A nanobody against a Bacteroidota virulence protein

The target was a virulence protein from Bacteroidota, possibly a single domain of it: MMNRGCIKIKENSKNRMTVEVKLVNCTLWVTKYEMADLFNVFVSTIDRNLRAIFGSGLIHQEKVTRTCKYENNGHQCEVTLYNLEVLIFMSYRIASYEAQAFRKWITKALIEYTRSKTEKDKDILVIYKLSQKHPAITFN

The starting design was a nanobody of 116 residues: QLQLVESGGGLVQAGGSLRLSCTASGRASRMGWFRQGPGKEREFVAVIGRYFGFTYYVDSVKGRFTISRDNAKNTLYLQMNSLKSEDTAVYYCAARTLYNMTFAYWGKGTRVTVSS

Predicted complex (target, then binder):
């Protein structure tokens, strides 16, 4: 069985949502049914938005999908897995509270990455002395 | 309006098992279990999605309780194993639809008492 990573959007008793994500090889893999439960929408809503996402030309479907084979009652079956990139695109197309929580998690993750990279890439600034007046605090 | 009716509560010895059921009058998106012990605030126990894409448990019951549902019967289950005295509480079934931001529908509860 493929290790797919994990994502959970939890609701506590105070209607606060938190997002927990565990990545494997810098991504995760989910079915459309898992997306529907994650974002609290019908699977038909996921289907329509998948068609829109892949029809946009913004991402290449073969790069972001995989086929997972499994046995059900003696029969070989297949299910499509979608990676983290698809999940991110989907979250911006879904209006649920869970999708909103996931978008906030994306924002925080990006900010943390940006802060870490900025600290590693600090430059020594050569500062020309300009006027020492502080013009932004003169209004009334 | 969604109606929820719990059953399966009772008296059980520590280390024992019980299975709670909750029948809903219609379709729900997420369903879950909450509990309220004597003199305590109601606390979250477990939740399950419509397509079973995720489950989530409070840490104190992980590995001992299993949430499940049968969508054809509009029925939610909680299998409780290795019960402890701390699990003594009134257990409430809760549900939300796609039009609810929070759990909006609640059962009247079923009492579980764990004796030593």

All structures and binding effects described here were computed rather than measured. Residues are numbered sequentially along each chain, not by an antibody scheme.

In the starting model, the backbone of binder residues 50 to 53 hydrogen-bonded to D37, on a target helix, while binder Y51 lay against target Y33, A36, D37 and V43. Binder S29 and L98 met the target loop running from N40 to F42, and binder R30 and R96 formed salt bridges with target E98. Each mutant was made from, and compared with, the best design so far, called the reference.

Mutant 1. With G to N at position 53, the binder was predicted to perform worse than the reference. The glycine backbone had hydrogen-bonded to target D37. The mutant could not be placed reliably on the target, so the cause of the loss in this background remained unclear.

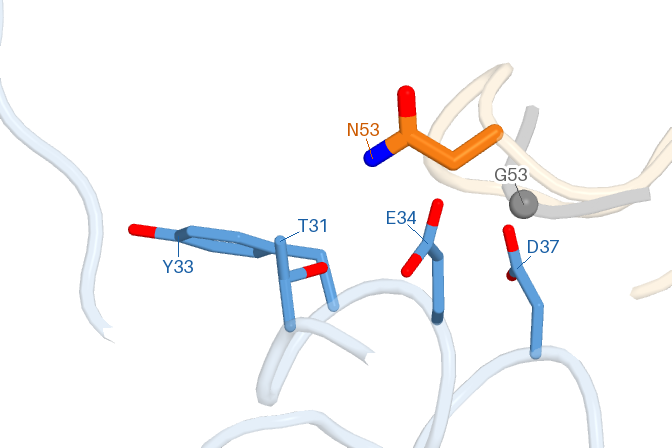
G to N at position 53, with the old side chain in gray, the new in orange, and target T31, Y33, E34 and D37 in blue. These views use one predicted model apiece and draw its polar contacts as dashes; some don't hold up in repeat predictions, and the text doesn't count them.

Mutant 2. Introducing Y to F at position 51 produced a large loss in predicted binding. Besides packing its ring against the target, the tyrosine had hydrogen-bonded to the backbone of target V43. Phenylalanine keeps the ring but lacks the hydroxyl, which suggested that this bond mattered, although the mutant's own contacts were uncertain.

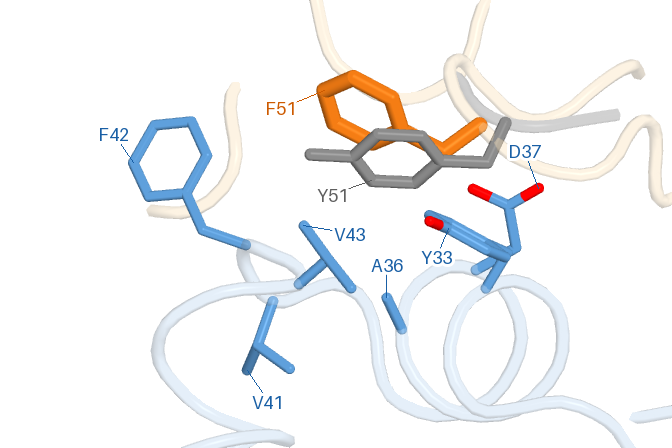
Y to F at position 51, overlaid on the reference pose beside target Y33, A36, D37 and V43.

Mutant 3. The binder carrying F to R at position 54 was expected to associate far less readily than the reference. The phenyl ring had rested on target D37. Arginine might seem a natural partner for aspartate, but no dependable model of the complex emerged. A flexible cation may have disturbed the hydrogen bonds already surrounding that residue.

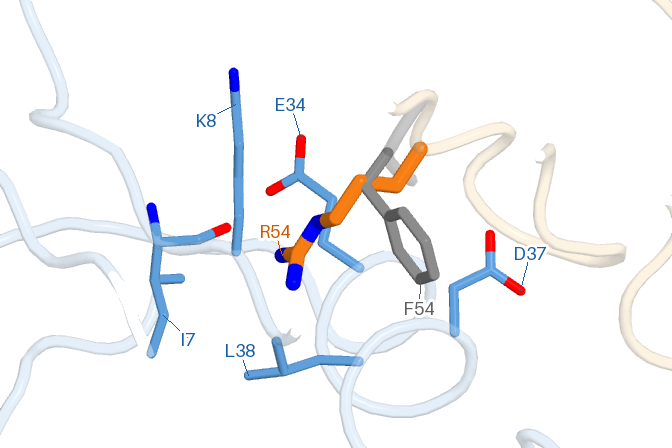
F to R at position 54, overlaid on the reference pose beside target K8, E34, D37 and L38.

Mutant 4. With R to S at position 27, the binder fared worse than the reference in the predictions. The arginine had only grazed target F42, and the mutant's placement was uncertain. So slight a contact did little to explain the loss.

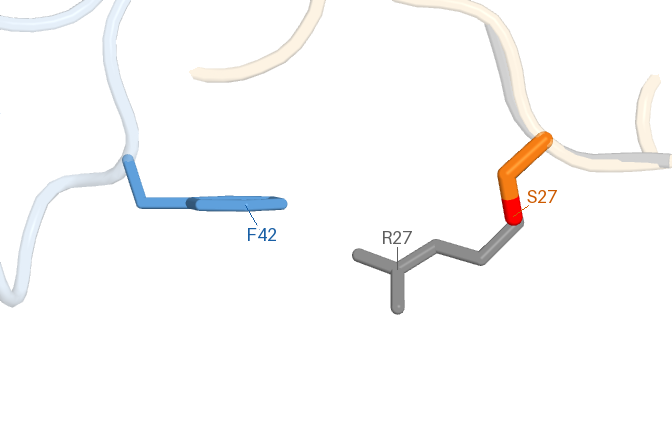
R to S at position 27, overlaid on the reference pose beside target F42.

Mutant 5. The mutation L to D at position 98 lowered computed binding. Leucine had lain against target N40 and F42, whereas the mutant had no well-defined position on the target. A charged carboxylate is costly to strip of water and probably suited this uncharged loop poorly.

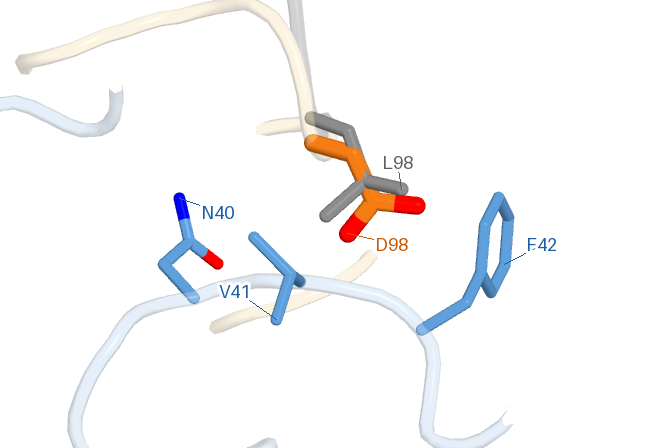
L to D at position 98, overlaid on the reference pose beside target N40, V41 and F42.

Mutant 6. After R to T at position 30, predicted association was far weaker. Arginine had hydrogen-bonded to the backbone of target D37 and L38 and paired with target E98. The new contacts could not be established, but threonine, short and neutral, presumably could not span these sites. The starting design remained the reference.

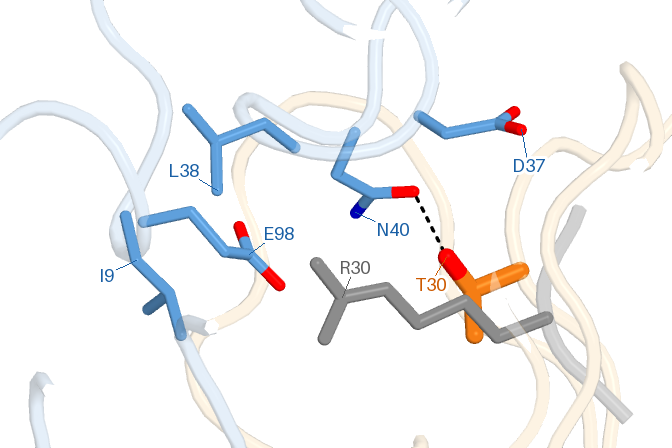
R to T at position 30, with target D37, L38, N40 and E98.

Mutant 7. With T to M at position 97, the binder was predicted to outperform the reference, and the mutation was carried forward. Both residues merely brushed target N40. Elsewhere, binder L98 gained a backbone hydrogen bond to target N40, and binder T102 came against target E11. The benefit therefore seemed indirect, perhaps an adjustment of the binder loop carrying these residues.

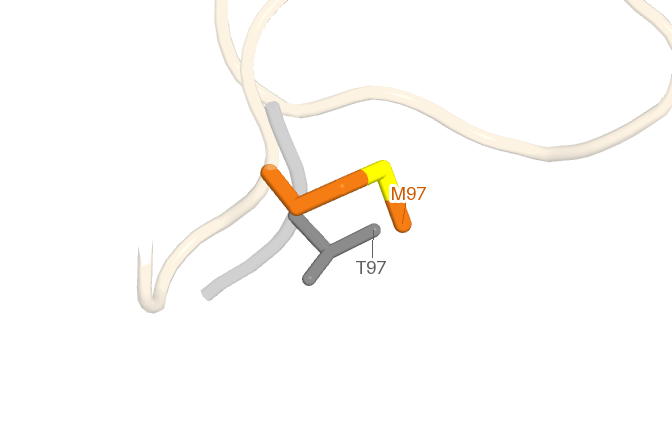
T to M at position 97, with no target residue near enough to be drawn.

Mutant 8. Introduced into the new reference, L to T at position 98 produced a gain in predicted binding and was kept. Leucine had touched target N40, V41 and F42 and bonded to N40 through its own backbone. Threonine lay against V41 and hydrogen-bonded to the backbone of N40, while binder R30 gained contact with that same asparagine. A small, neutral, polar residue apparently suited this loop better than broader hydrophobic cover.

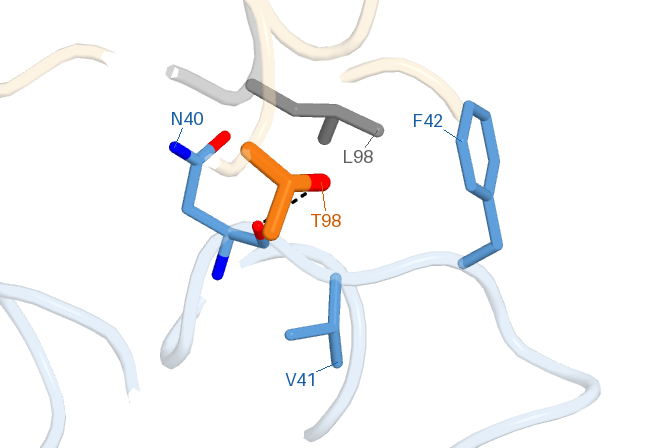
L to T at position 98, with target N40, V41 and F42.

Mutant 9. With G to N at position 53, now alongside M97 and T98, the binder was expected to associate about as readily as the reference, which was retained. Asparagine kept the backbone bond to target D37, added a side-chain bond to it, and packed against target E34 and D37. Binder T98 gained contact with target S96, but binder F54 lost its contact with target D37. These changes may have offset one another.

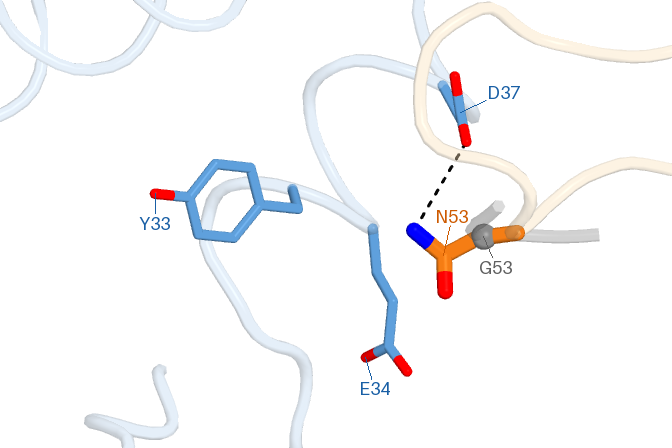
G to N at position 53, with target Y33, E34 and D37.

Mutant 10. In this background, Y to F at position 51 performed far worse than the reference in the predictions. Tyrosine had contacted target Y33, A36, D37, F42 and V43, and the mutant again lacked a trustworthy pose. The gains at binder positions 97 and 98 apparently could not make up for losing the hydroxyl's bond to the target V43 backbone.

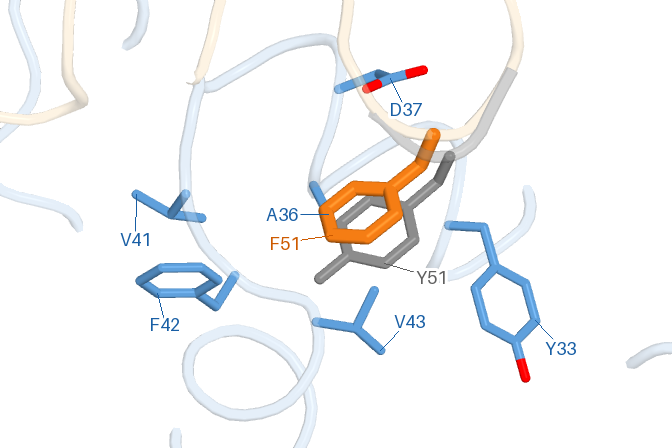
Y to F at position 51, with target Y33, A36, D37, F42 and V43.

Mutant 11. Introducing Y to I at position 99 produced a loss in modelled binding. Either side chain made only glancing contact with target Y97, so the contacts did not account for the difference.

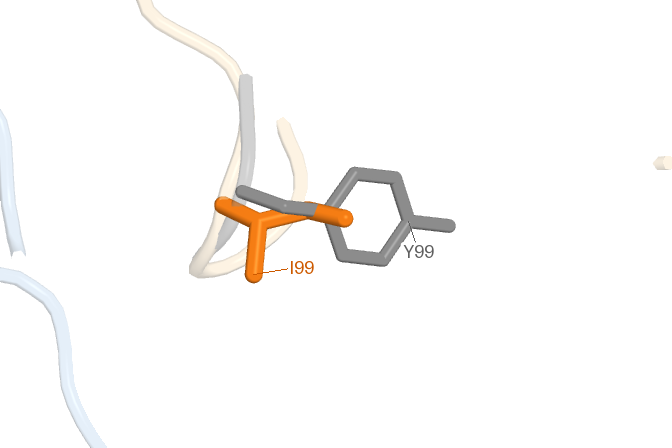
Y to I at position 99, with no target residue close enough to appear.

Mutant 12. The binder carrying S to T at position 29 was predicted to associate more readily and became the reference. Threonine preserved serine's hydrogen bond to target N40 and added packing against target N40, V41 and F42. Its extra methyl group probably filled space along the loop while the hydroxyl continued its work.

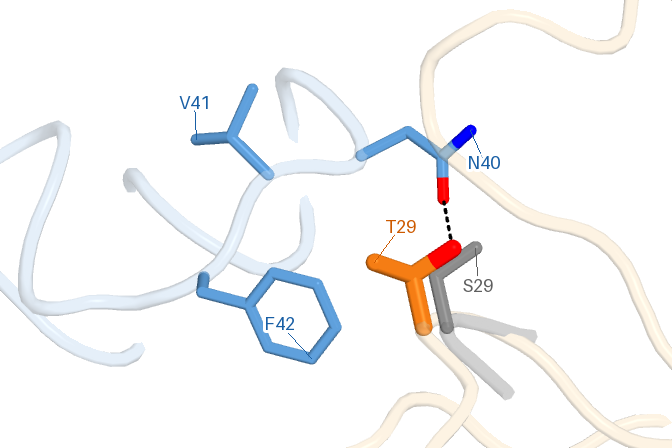
S to T at position 29, with target N40, V41 and F42.

Mutant 13. With Y to W at position 56, computed performance was on par with the reference, and tyrosine was retained. It had skimmed target K8, whereas tryptophan rested against target K10. The larger ring's contact appeared to add little.

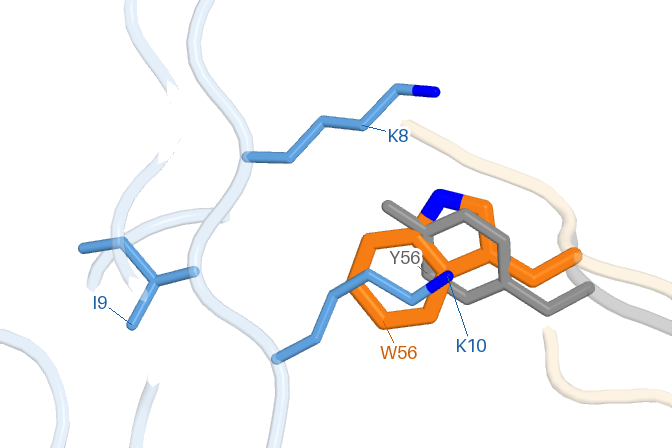
Y to W at position 56, with target K8, I9 and K10.

Mutant 14. The mutation G to N at position 49 caused a large loss in predicted binding. Glycine had scarcely reached target D37, while asparagine packed against it and hydrogen-bonded to its backbone. However, binder R30 lost its bond to the target L38 backbone and its packing against target N40 and E98. The added side chain probably displaced the arginine, costing more than it supplied.

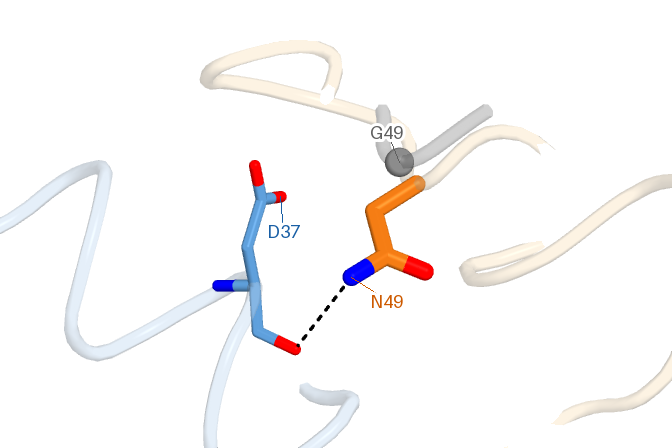
G to N at position 49, with target D37.

Mutant 15. With G to N at position 53, this time alongside T29 as well, the binder was expected to associate about as readily as the reference, and glycine stayed. Asparagine again kept the backbone bond to target D37, added a side-chain bond, and touched target E34 and D37. These contacts may only have repaid the cost of desolvating and ordering the amide.

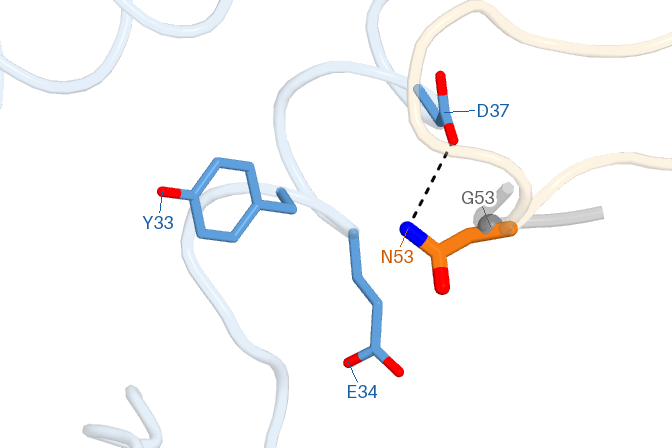
G to N at position 53, beside target Y33, E34 and D37.

The best design overall was mutant 12, combining S to T at position 29, T to M at position 97 and L to T at position 98. Its interface was modelled with confidence, and its predicted binding was far better than that of the start.

Its sequence was: QLQLVESGGGLVQAGGSLRLSCTASGRATRMGWFRQGPGKEREFVAVIGRYFGFTYYVDSVKGRFTISRDNAKNTLYLQMNSLKSEDTAVYYCAARMTYNMTFAYWGKGTRVTVSS

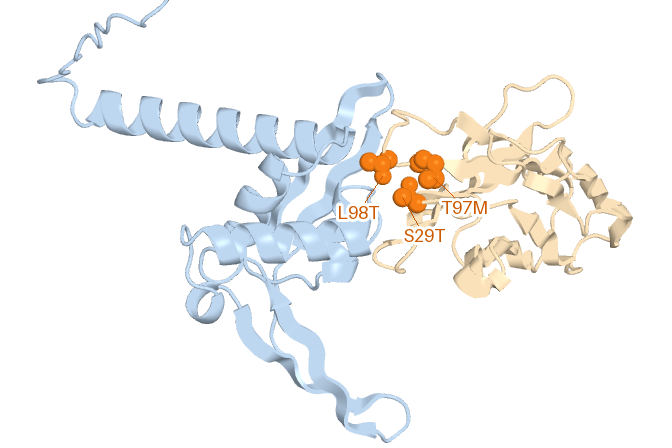
The final complex, with the target in pale blue, the binder in pale orange, and side chains that differ from the start as orange spheres.

Against this target, the predictions favored a binder that held helical D37 through the backbone of binder residues 50 to 53 and covered it with phenylalanine at position 54. They favored tyrosine at 51, offering both a ring and a hydroxyl, and arginine at 30, long enough to link the target backbone with target E98. Along the target loop from N40 to F42, they preferred threonine at binder positions 29 and 98, combining hydrogen bonds with compact packing, supported by methionine at 97. Binder R27 and Y99 were also worth keeping, though their contacts did not show why.

The changes to avoid were removing the hydroxyl at 51, shortening the arginine at 30, placing arginine at 54 or aspartate at 98, and crowding position 49 with asparagine. Extra contacts from asparagine at 53 or tryptophan at 56 brought no predicted advantage. The mutations that the predictions favored refined the fit around the target loop while preserving the bonds to target D37, V43 and E98.